# Reshaping a nanobody against a NUMOD4 domain-containing protein

The target is a NUMOD4 domain-containing protein from *Thermoactinomyces*.

Target sequence, possibly a single domain: MIDRQLLERWEPVKGYEGLYSISNYGRIRREQRVIINIRGNRQVIPEKILRPYYRRGWGKQITLRDRNGKVRTHLVDVLYRKHF

Starting nanobody, numbered sequentially along the chain: QVQLQESGGGLVAAGGSLRLSCAASGNIDDDYIMGWYRQAPGKERELVASILAGRAANYADSVKGRFTISRDNAKNTVYLAMASLKPEDTAVYYCAAVDLDLLPYNGLGESSYDYWGQGTQVTVSS

This is the structural model for those sequences.
Amino acid sequence: MIDRQLLERWEPVKGYEGLYSISNYGRIRREQRVIINIRGNRQVIPEKILRPYYRRGWGKQITLRDRNGKVRTHLVDVLYRKHF
Amino acid sequence: QVQLQESGGGLVAAGGSLRLSCAASGNIDDDYIMGWYRQAPGKERELVASILAGRAANYADSVKGRFTISRDNAKNTVYLAMASLKPEDTAVYYCAAVDLDLLPYNGLGESSYDYWGQGTQVTVSS
């Protein structure tokens, strides 16, 4: 399904723009973010390739939090097909 | 999933010192912000200190210069060294963690911490 001979390219995950991206290799990345804590200090949270997990009876899964704070679990294959 | 267990609380005289420990099950690495909260009777729970791996710690004004947060990745443990303790430091102290993979959009608050220990009592006598 995934052709590793192509250059990797990234698309924002639909509904999670600016928070997570998905690549044509099927990888999911949290984006770099700058946050300001209650005390006004700036903190840089670096981007990172996320590690999907398996739950018994289910395929490869990833859990994401949207801009409204809602946490949802996605099947990676389903998420991939929505973008590629 | 992360499970957190605090230890090191107890009774101590004013001016004394304690070191709290927070042992984690599972690897607490660069993907977590670790924090210590405390709650005195009848008070709201408040952040005492937090640390991101490889970055400077943040402290509440009330504990700056007296408390030090640190982590030992080899032991998968976070510490809170408390010095010059005062009766107003009396509280239940909680270890907590933010999973950076699920970081809320609007930054860090108490609700951002998805994992909590059961707490350890610190009592500072006058």
């Amino acid at each position: 399904m995934i052709d590793r001979q192509l250059l990797e390219r990234w698309e924002p995950v639909k509904g999670y723009e600016g928070l997570y991206s998905i690549s044509n290799y099927g990888r999911i990345r949290r984006e770099q973010r700058v946050i300001i804590n209650i005390r006004g200090n700036r903190q840089v949270i670096p981007e990172k390739i996320l590690r999907p997990y398996y739950r018994r009876g289910w395929g490869k899964q990833i859990t994401l939090r949207d801009r409204n704070g809602k946490v949802r679990t996605h099947l990676v294959d389903v998420l991939y097909r929505k973008h590629f | 999933q992360v499970q957190l267990q605090e230890s090191g609380g107890g009774l101590v005289a004013a001016g004394g010192s304690l070191r709290l420990s927070c042992a984690a099950s599972g690897n607490i690495d660069d993907d977590y912000i670790m924090g210590w909260y405390r709650q005195a009777p009848g008070k709201e729970r408040e952040l005492v200190a937090s640390i991101l791996a490889g970055r400077a710690a943040n402290y509440a004004d009330s504990v700056k210069g007296r408390f030090t947060i640190s982590r030992d990745n080899a032991k998968n443990t976070v510490y809170l060294a408390m010095a010059s303790l005062k009766p107003e430091d009396t509280a239940v102290y909680y270890c907590a963690a933010v999973d950076l993979d699920l970081l809320p959009y609007n930054g860090l608050g108490e609700s951002s911490y998805d994992y909590w220990g059961q707490g350890t009592q610190v009592t500072v006598s006058s």

All structures and effects on binding are a computer model's estimates, presumably reasonable but not measured.

## CDR3 and CDR2

Q: What happens with isoleucine in place of Leu108, in the binder's CDR3 loop?

A: The design ranks about the same, so the start remains the running best. Both hydrophobic side chains rest against the target's Ile35.

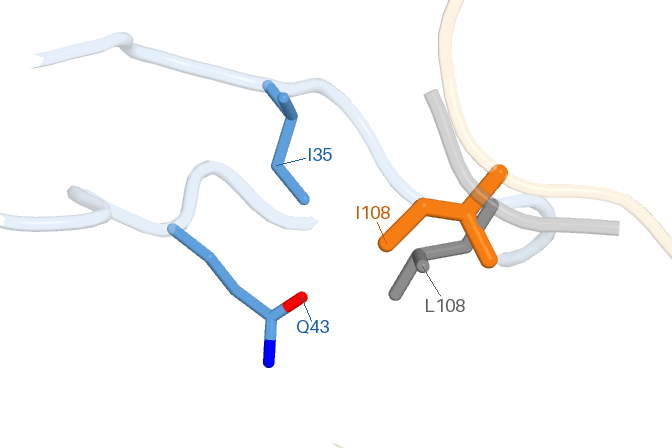
Isoleucine (orange) in place of Leu108 (gray), with the target's Ile35 and Gln43 in blue. Dashes in these pictures mark polar contacts in a single prediction; a bond that most other predictions lack is treated as absent in the text.

Q: Suppose that swap comes with two in CDR2, asparagine in place of Ala57 and glutamate in place of Tyr59?

A: This ranks better and becomes the running best. Position 57, previously without a steady partner, hydrogen-bonds to the target's Gln43, which the binder's Leu52 now also touches. Position 59 loses a backbone hydrogen bond to target Arg39, while Ile108 keeps its contact. Since Ile108 alone is neutral, the CDR2 pair probably supplies the gain.

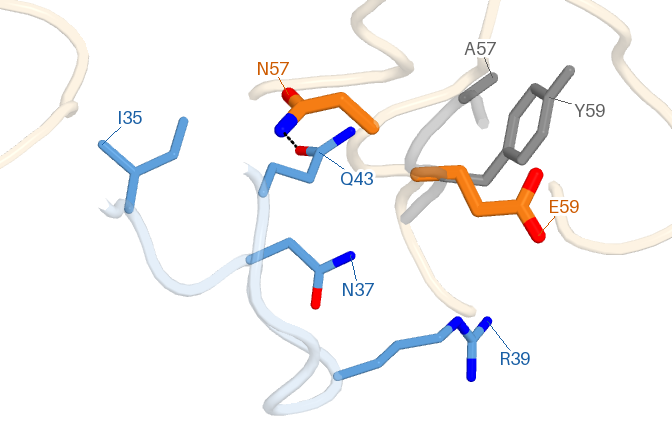
Asparagine in place of Ala57 and glutamate in place of Tyr59, the old binder overlaid on the new pose, with target Ile35, Asn37, Arg39 and Gln43.

## CDR3 and the neighboring loops

Q: How about asparagine in place of each of Asp31 in CDR1 and Leu100 and Tyr105 in CDR3?

A: The modelled interaction gets far weaker, with no reliable placement of the binder. Asp31 had salt bridges to target Arg30 and Lys48, Leu100 touched target Ile45, and Tyr105 lay against target Leu19 and Arg67. Lost charge, lost packing or both could be responsible.

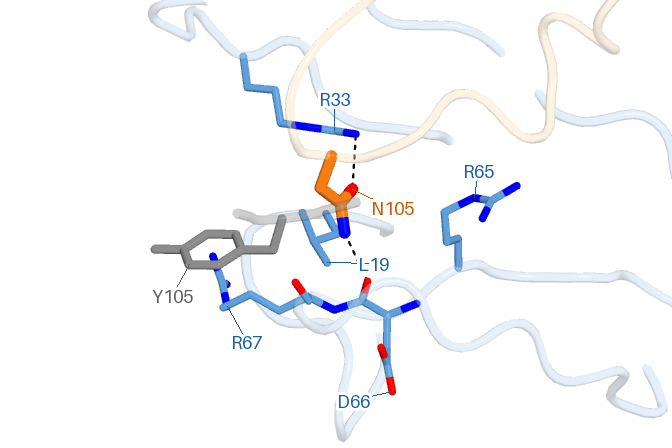
Asparagine in place of Tyr105, with target Leu19, Arg33, Arg65, Asp66 and Arg67.

Q: What of glutamine in place of both Glu59 and Leu102, with alanine in place of Asp101?

A: The trial ranks far worse, its pose uncertain. Alanine cannot keep Asp101's salt bridges to target Arg30 and Lys48, and glutamine is polar where Leu102 nestled against target Thr63, Leu64 and Arg65. Glu59 only grazed target Ile38, so it seems a less likely cause.

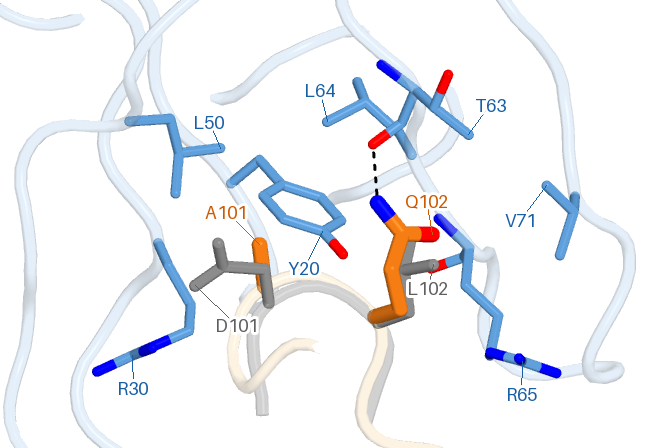
Glutamine in place of Leu102 and alanine in place of Asp101, with target Tyr20, Arg30, Leu50, Thr63, Leu64, Arg65 and Val71.

Q: And phenylalanine in place of Leu102, with threonine in place of Asp114, also in CDR3?

A: The pair is computed to be highly unfavorable and yields no dependable complex. The ring may fit poorly into leucine's space, but Asp114's salt bridge to target Arg65 is also removed, so the causes cannot be separated.

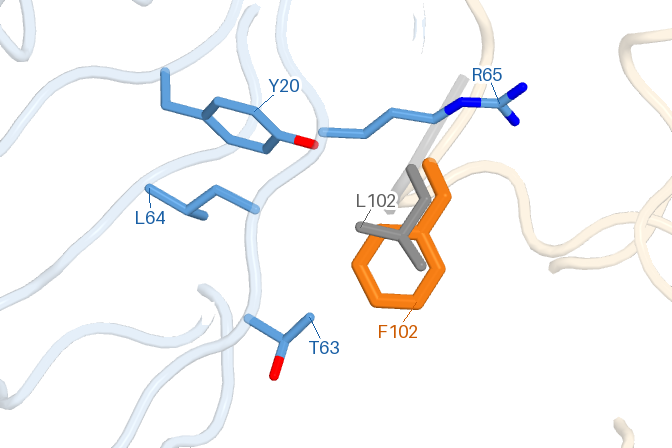
Phenylalanine in place of Leu102, with target Tyr20, Thr63, Leu64 and Arg65.

Q: What does threonine do in place of Ile108?

A: The ranking hardly moves, and isoleucine stays. Threonine still leans on target Ile35, suggesting that this contact tolerates a smaller, more polar side chain.

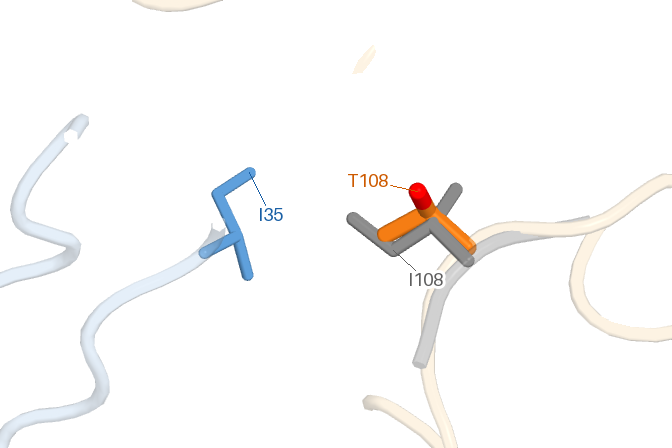
Threonine in place of Ile108, with target Ile35.

Q: How does phenylalanine fare in place of Asp101?

A: This single swap is predicted to diminish binding greatly, leaving the pose unresolved. Besides its salt bridges, the aspartate touched target Leu50 and made a backbone hydrogen bond to target Tyr20. A bulky, uncharged ring probably suits this positively charged site poorly.

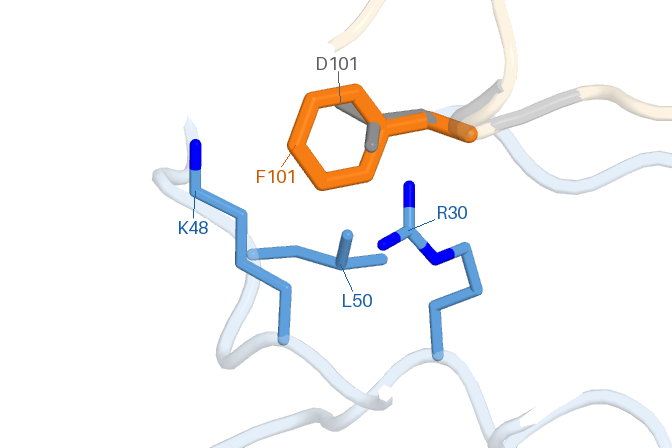
Phenylalanine in place of Asp101, with target Arg30, Lys48 and Leu50.

Q: What follows from alanine in place of Asn57, serine in place of Leu102 and tryptophan in place of Tyr105?

A: The design ranks far worse and cannot be placed with confidence. The swaps remove the amide that bonded to target Gln43, shrink position 102 and enlarge the ring beside target Arg67. Any could contribute.

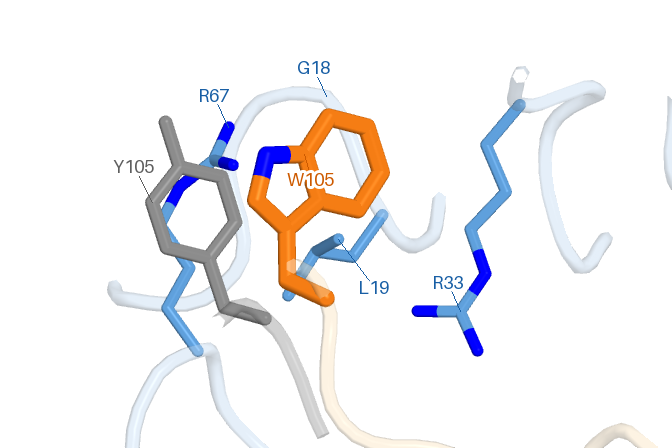
Tryptophan in place of Tyr105, with target Gly18, Leu19, Arg33 and Arg67.

Q: In CDR2, what about threonine in place of Asn58?

A: Predicted binding is essentially unchanged, and asparagine stays. Threonine keeps the contact with target Ile38 and adds target Asn37, while the binder's framework Leu47 also reaches that isoleucine. Binder Asn57 loses its hydrogen bond, perhaps offsetting these gains.

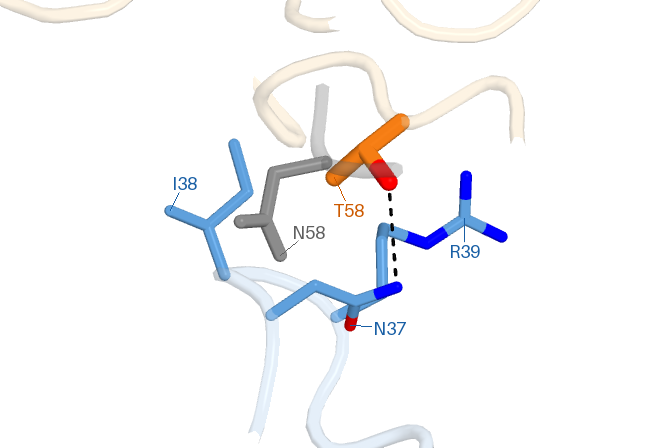
Threonine in place of Asn58, with target Asn37, Ile38 and Arg39.

Q: What does serine in place of Leu102 do alone?

A: It is computed to be strongly unfavorable, with no trustworthy pose. Small, polar serine presumably cannot replace leucine's packing along the target strand from Thr63 to Arg65. This swap could suffice to explain the earlier triple containing it.

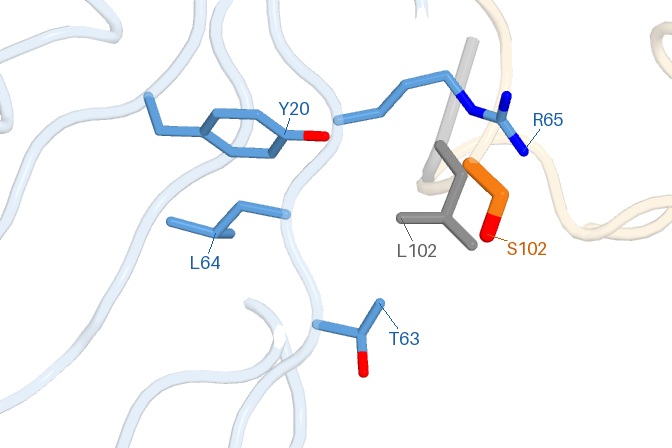
Serine in place of Leu102, with target Tyr20, Thr63, Leu64 and Arg65.

Q: Now take tyrosine in place of Glu59, arginine in place of Leu102 and lysine in place of Pro104: what results?

A: The modelled interaction gets much weaker, and its geometry is uncertain. Leu102 and Pro104 both lay against target Arg65, so positive charges here may add repulsion while disturbing the packing.

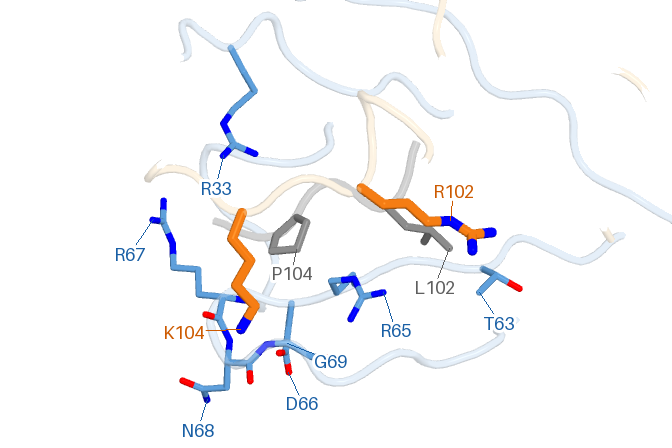
Arginine in place of Leu102 and lysine in place of Pro104, overlaid on the earlier pose, with target Arg33, Thr63, Arg65, Asp66, Arg67, Asn68 and Gly69.

Q: What about isoleucine in place of Gly107, in CDR3?

A: The swap is predicted to boost binding and joins the running best. Glycine had no steady partner and isoleucine only brushes target Ile36, but the pose shifts. Binder Asn58, Leu100 and Pro104 gain contacts with target Asn37, Arg30 and Asp66, respectively, while some contacts with target Arg33 and Ile38 disappear. The benefit may be indirect, from restricting a flexible loop.

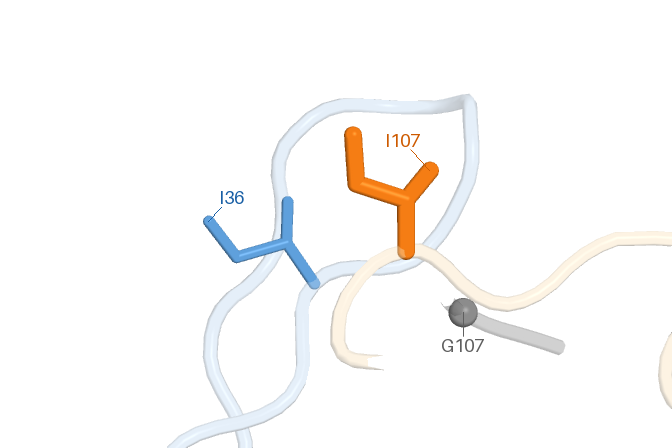
Isoleucine in place of Gly107, with target Ile36.

## CDR2 and CDR1

Q: How does CDR2 respond to glutamate in place of Arg55 and phenylalanine in place of Glu59?

A: The design ranks better, and both swaps carry forward. Glu55 skims target Gln43, where arginine had no steady contact, and position 59 stays at the fringe of target Arg39. Binder Asn58 trades its hydrogen bond to target Asn37 for packing against target Asn41. These small changes do not clearly explain the gain.

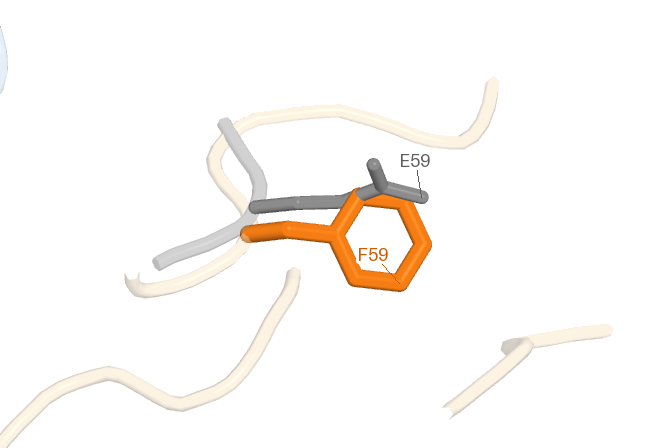
Phenylalanine in place of Glu59, with no target residue near enough to draw.

Q: And asparagine in place of Asp30, in CDR1?

A: It is computed to be about neutral and is not kept. Neither residue steadily touches the target.

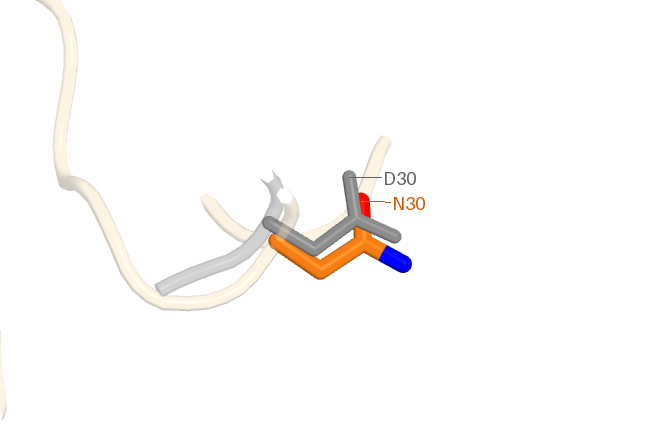
Asparagine in place of Asp30, with no target residue near enough to draw.

## Across the loops and framework

Q: What comes of glycine in place of Asp31, lysine in place of Ile107 and tyrosine in place of Asp114?

A: Together they rank far worse. Gly31 and Lys107 have no steady partners, and Tyr114 settles against target Val71. New hydrogen bonds elsewhere apparently cannot make up for losing both aspartates' salt bridges and the hold of binder Leu47 and Asn58 on target Arg39.

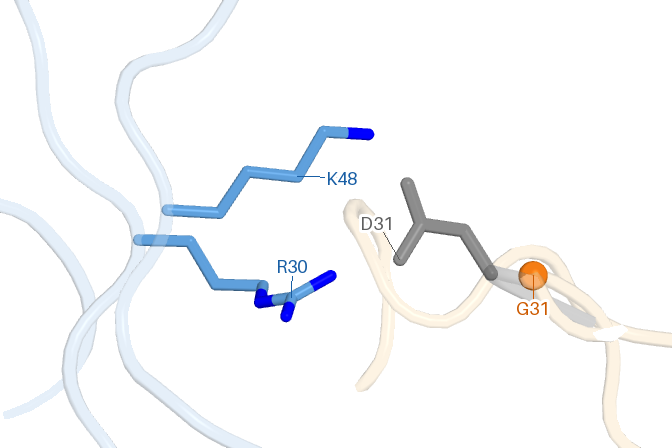
Glycine in place of Asp31, with target Arg30 and Lys48.

Q: What about glutamine in place of Asn57, with aspartate in place of both Phe59 and Pro104?

A: The combination is predicted to diminish binding sharply. Asp104 still touches target Arg65 but loses proline's contacts with target Leu19, Asp66 and Arg67. Position 57 moves from target Asn41 to target Gln43. At target Arg39, binder Asp59 and Asp61 take over from binder Leu47 and Asn58, yet even Asp61's new salt bridge does not appear to compensate.

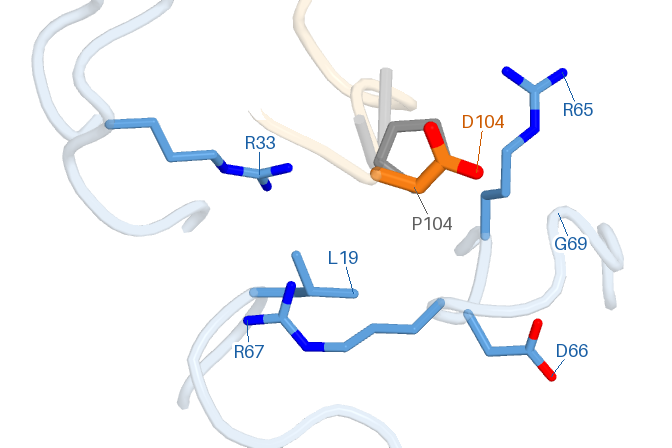
Aspartate in place of Pro104, with target Leu19, Arg33, Arg65, Asp66, Arg67 and Gly69.

Q: How do glycine in place of Ile108 and glutamine in place of Asp114 fare?

A: The modelled interaction gets far weaker, and the pose shifts. Position 108 loses its packing against target Ile35 and its backbone pairing with target Ile36 and Ile38, perhaps because glycine loosens the loop. Gln114 merely grazes target Arg65, without a salt bridge. Either loss could matter.

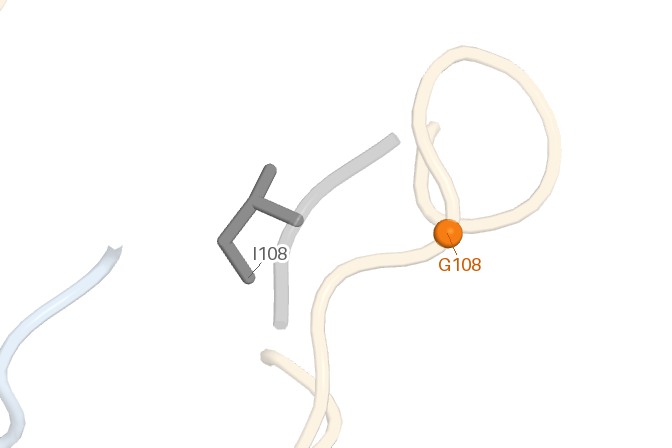
Glycine in place of Ile108, the old binder overlaid on the new pose, with no target residue near enough to draw.

## The whole interface

The overall best carries Glu55, Asn57, Phe59, Ile107 and Ile108. It ranks far better than the start, and its interface is predicted with confidence.

Final nanobody: QVQLQESGGGLVAAGGSLRLSCAASGNIDDDYIMGWYRQAPGKERELVASILAGEANNFADSVKGRFTISRDNAKNTVYLAMASLKPEDTAVYYCAAVDLDLLPYNIIGESSYDYWGQGTQVTVSS

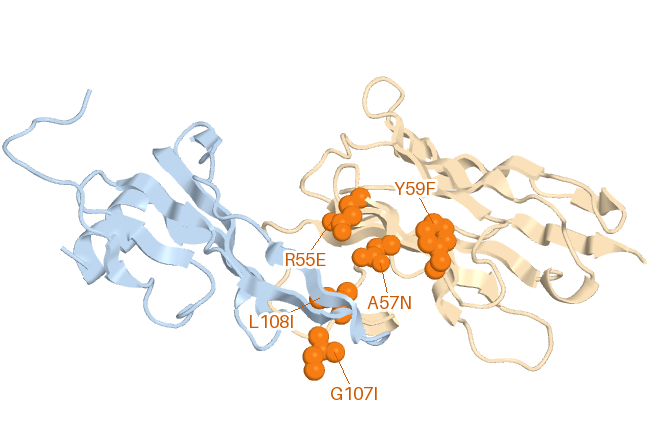
The final complex, with the target pale blue, the binder pale orange and side chains that differ from the start as orange spheres.

The predictions favor a binder that meets this target's positive charges with aspartates: Asp31 and Asp101 facing target Arg30 and Lys48, and Asp114 facing target Arg65. They also favor close nonpolar packing from binder Leu102 and Pro104 around that same Arg65. The evidence is firmest for Asp101 and Leu102, since the others change only in combinations.

Further along CDR3, the predictions favor isoleucine over glycine at 107, and a residue at 108 that reaches target Ile35, as leucine, isoleucine and threonine all do. In CDR2, Asn57 and Asn58 offer polar side chains to target Asn41, while framework Leu47 holds target Arg39.

The computed results argue against a bulky neutral residue at binder position 101 or a small polar one at 102. More tentatively, they discourage aromatic, amide or positively charged side chains at 102, charge at 104, glycine at 108 and removal of the other salt bridges.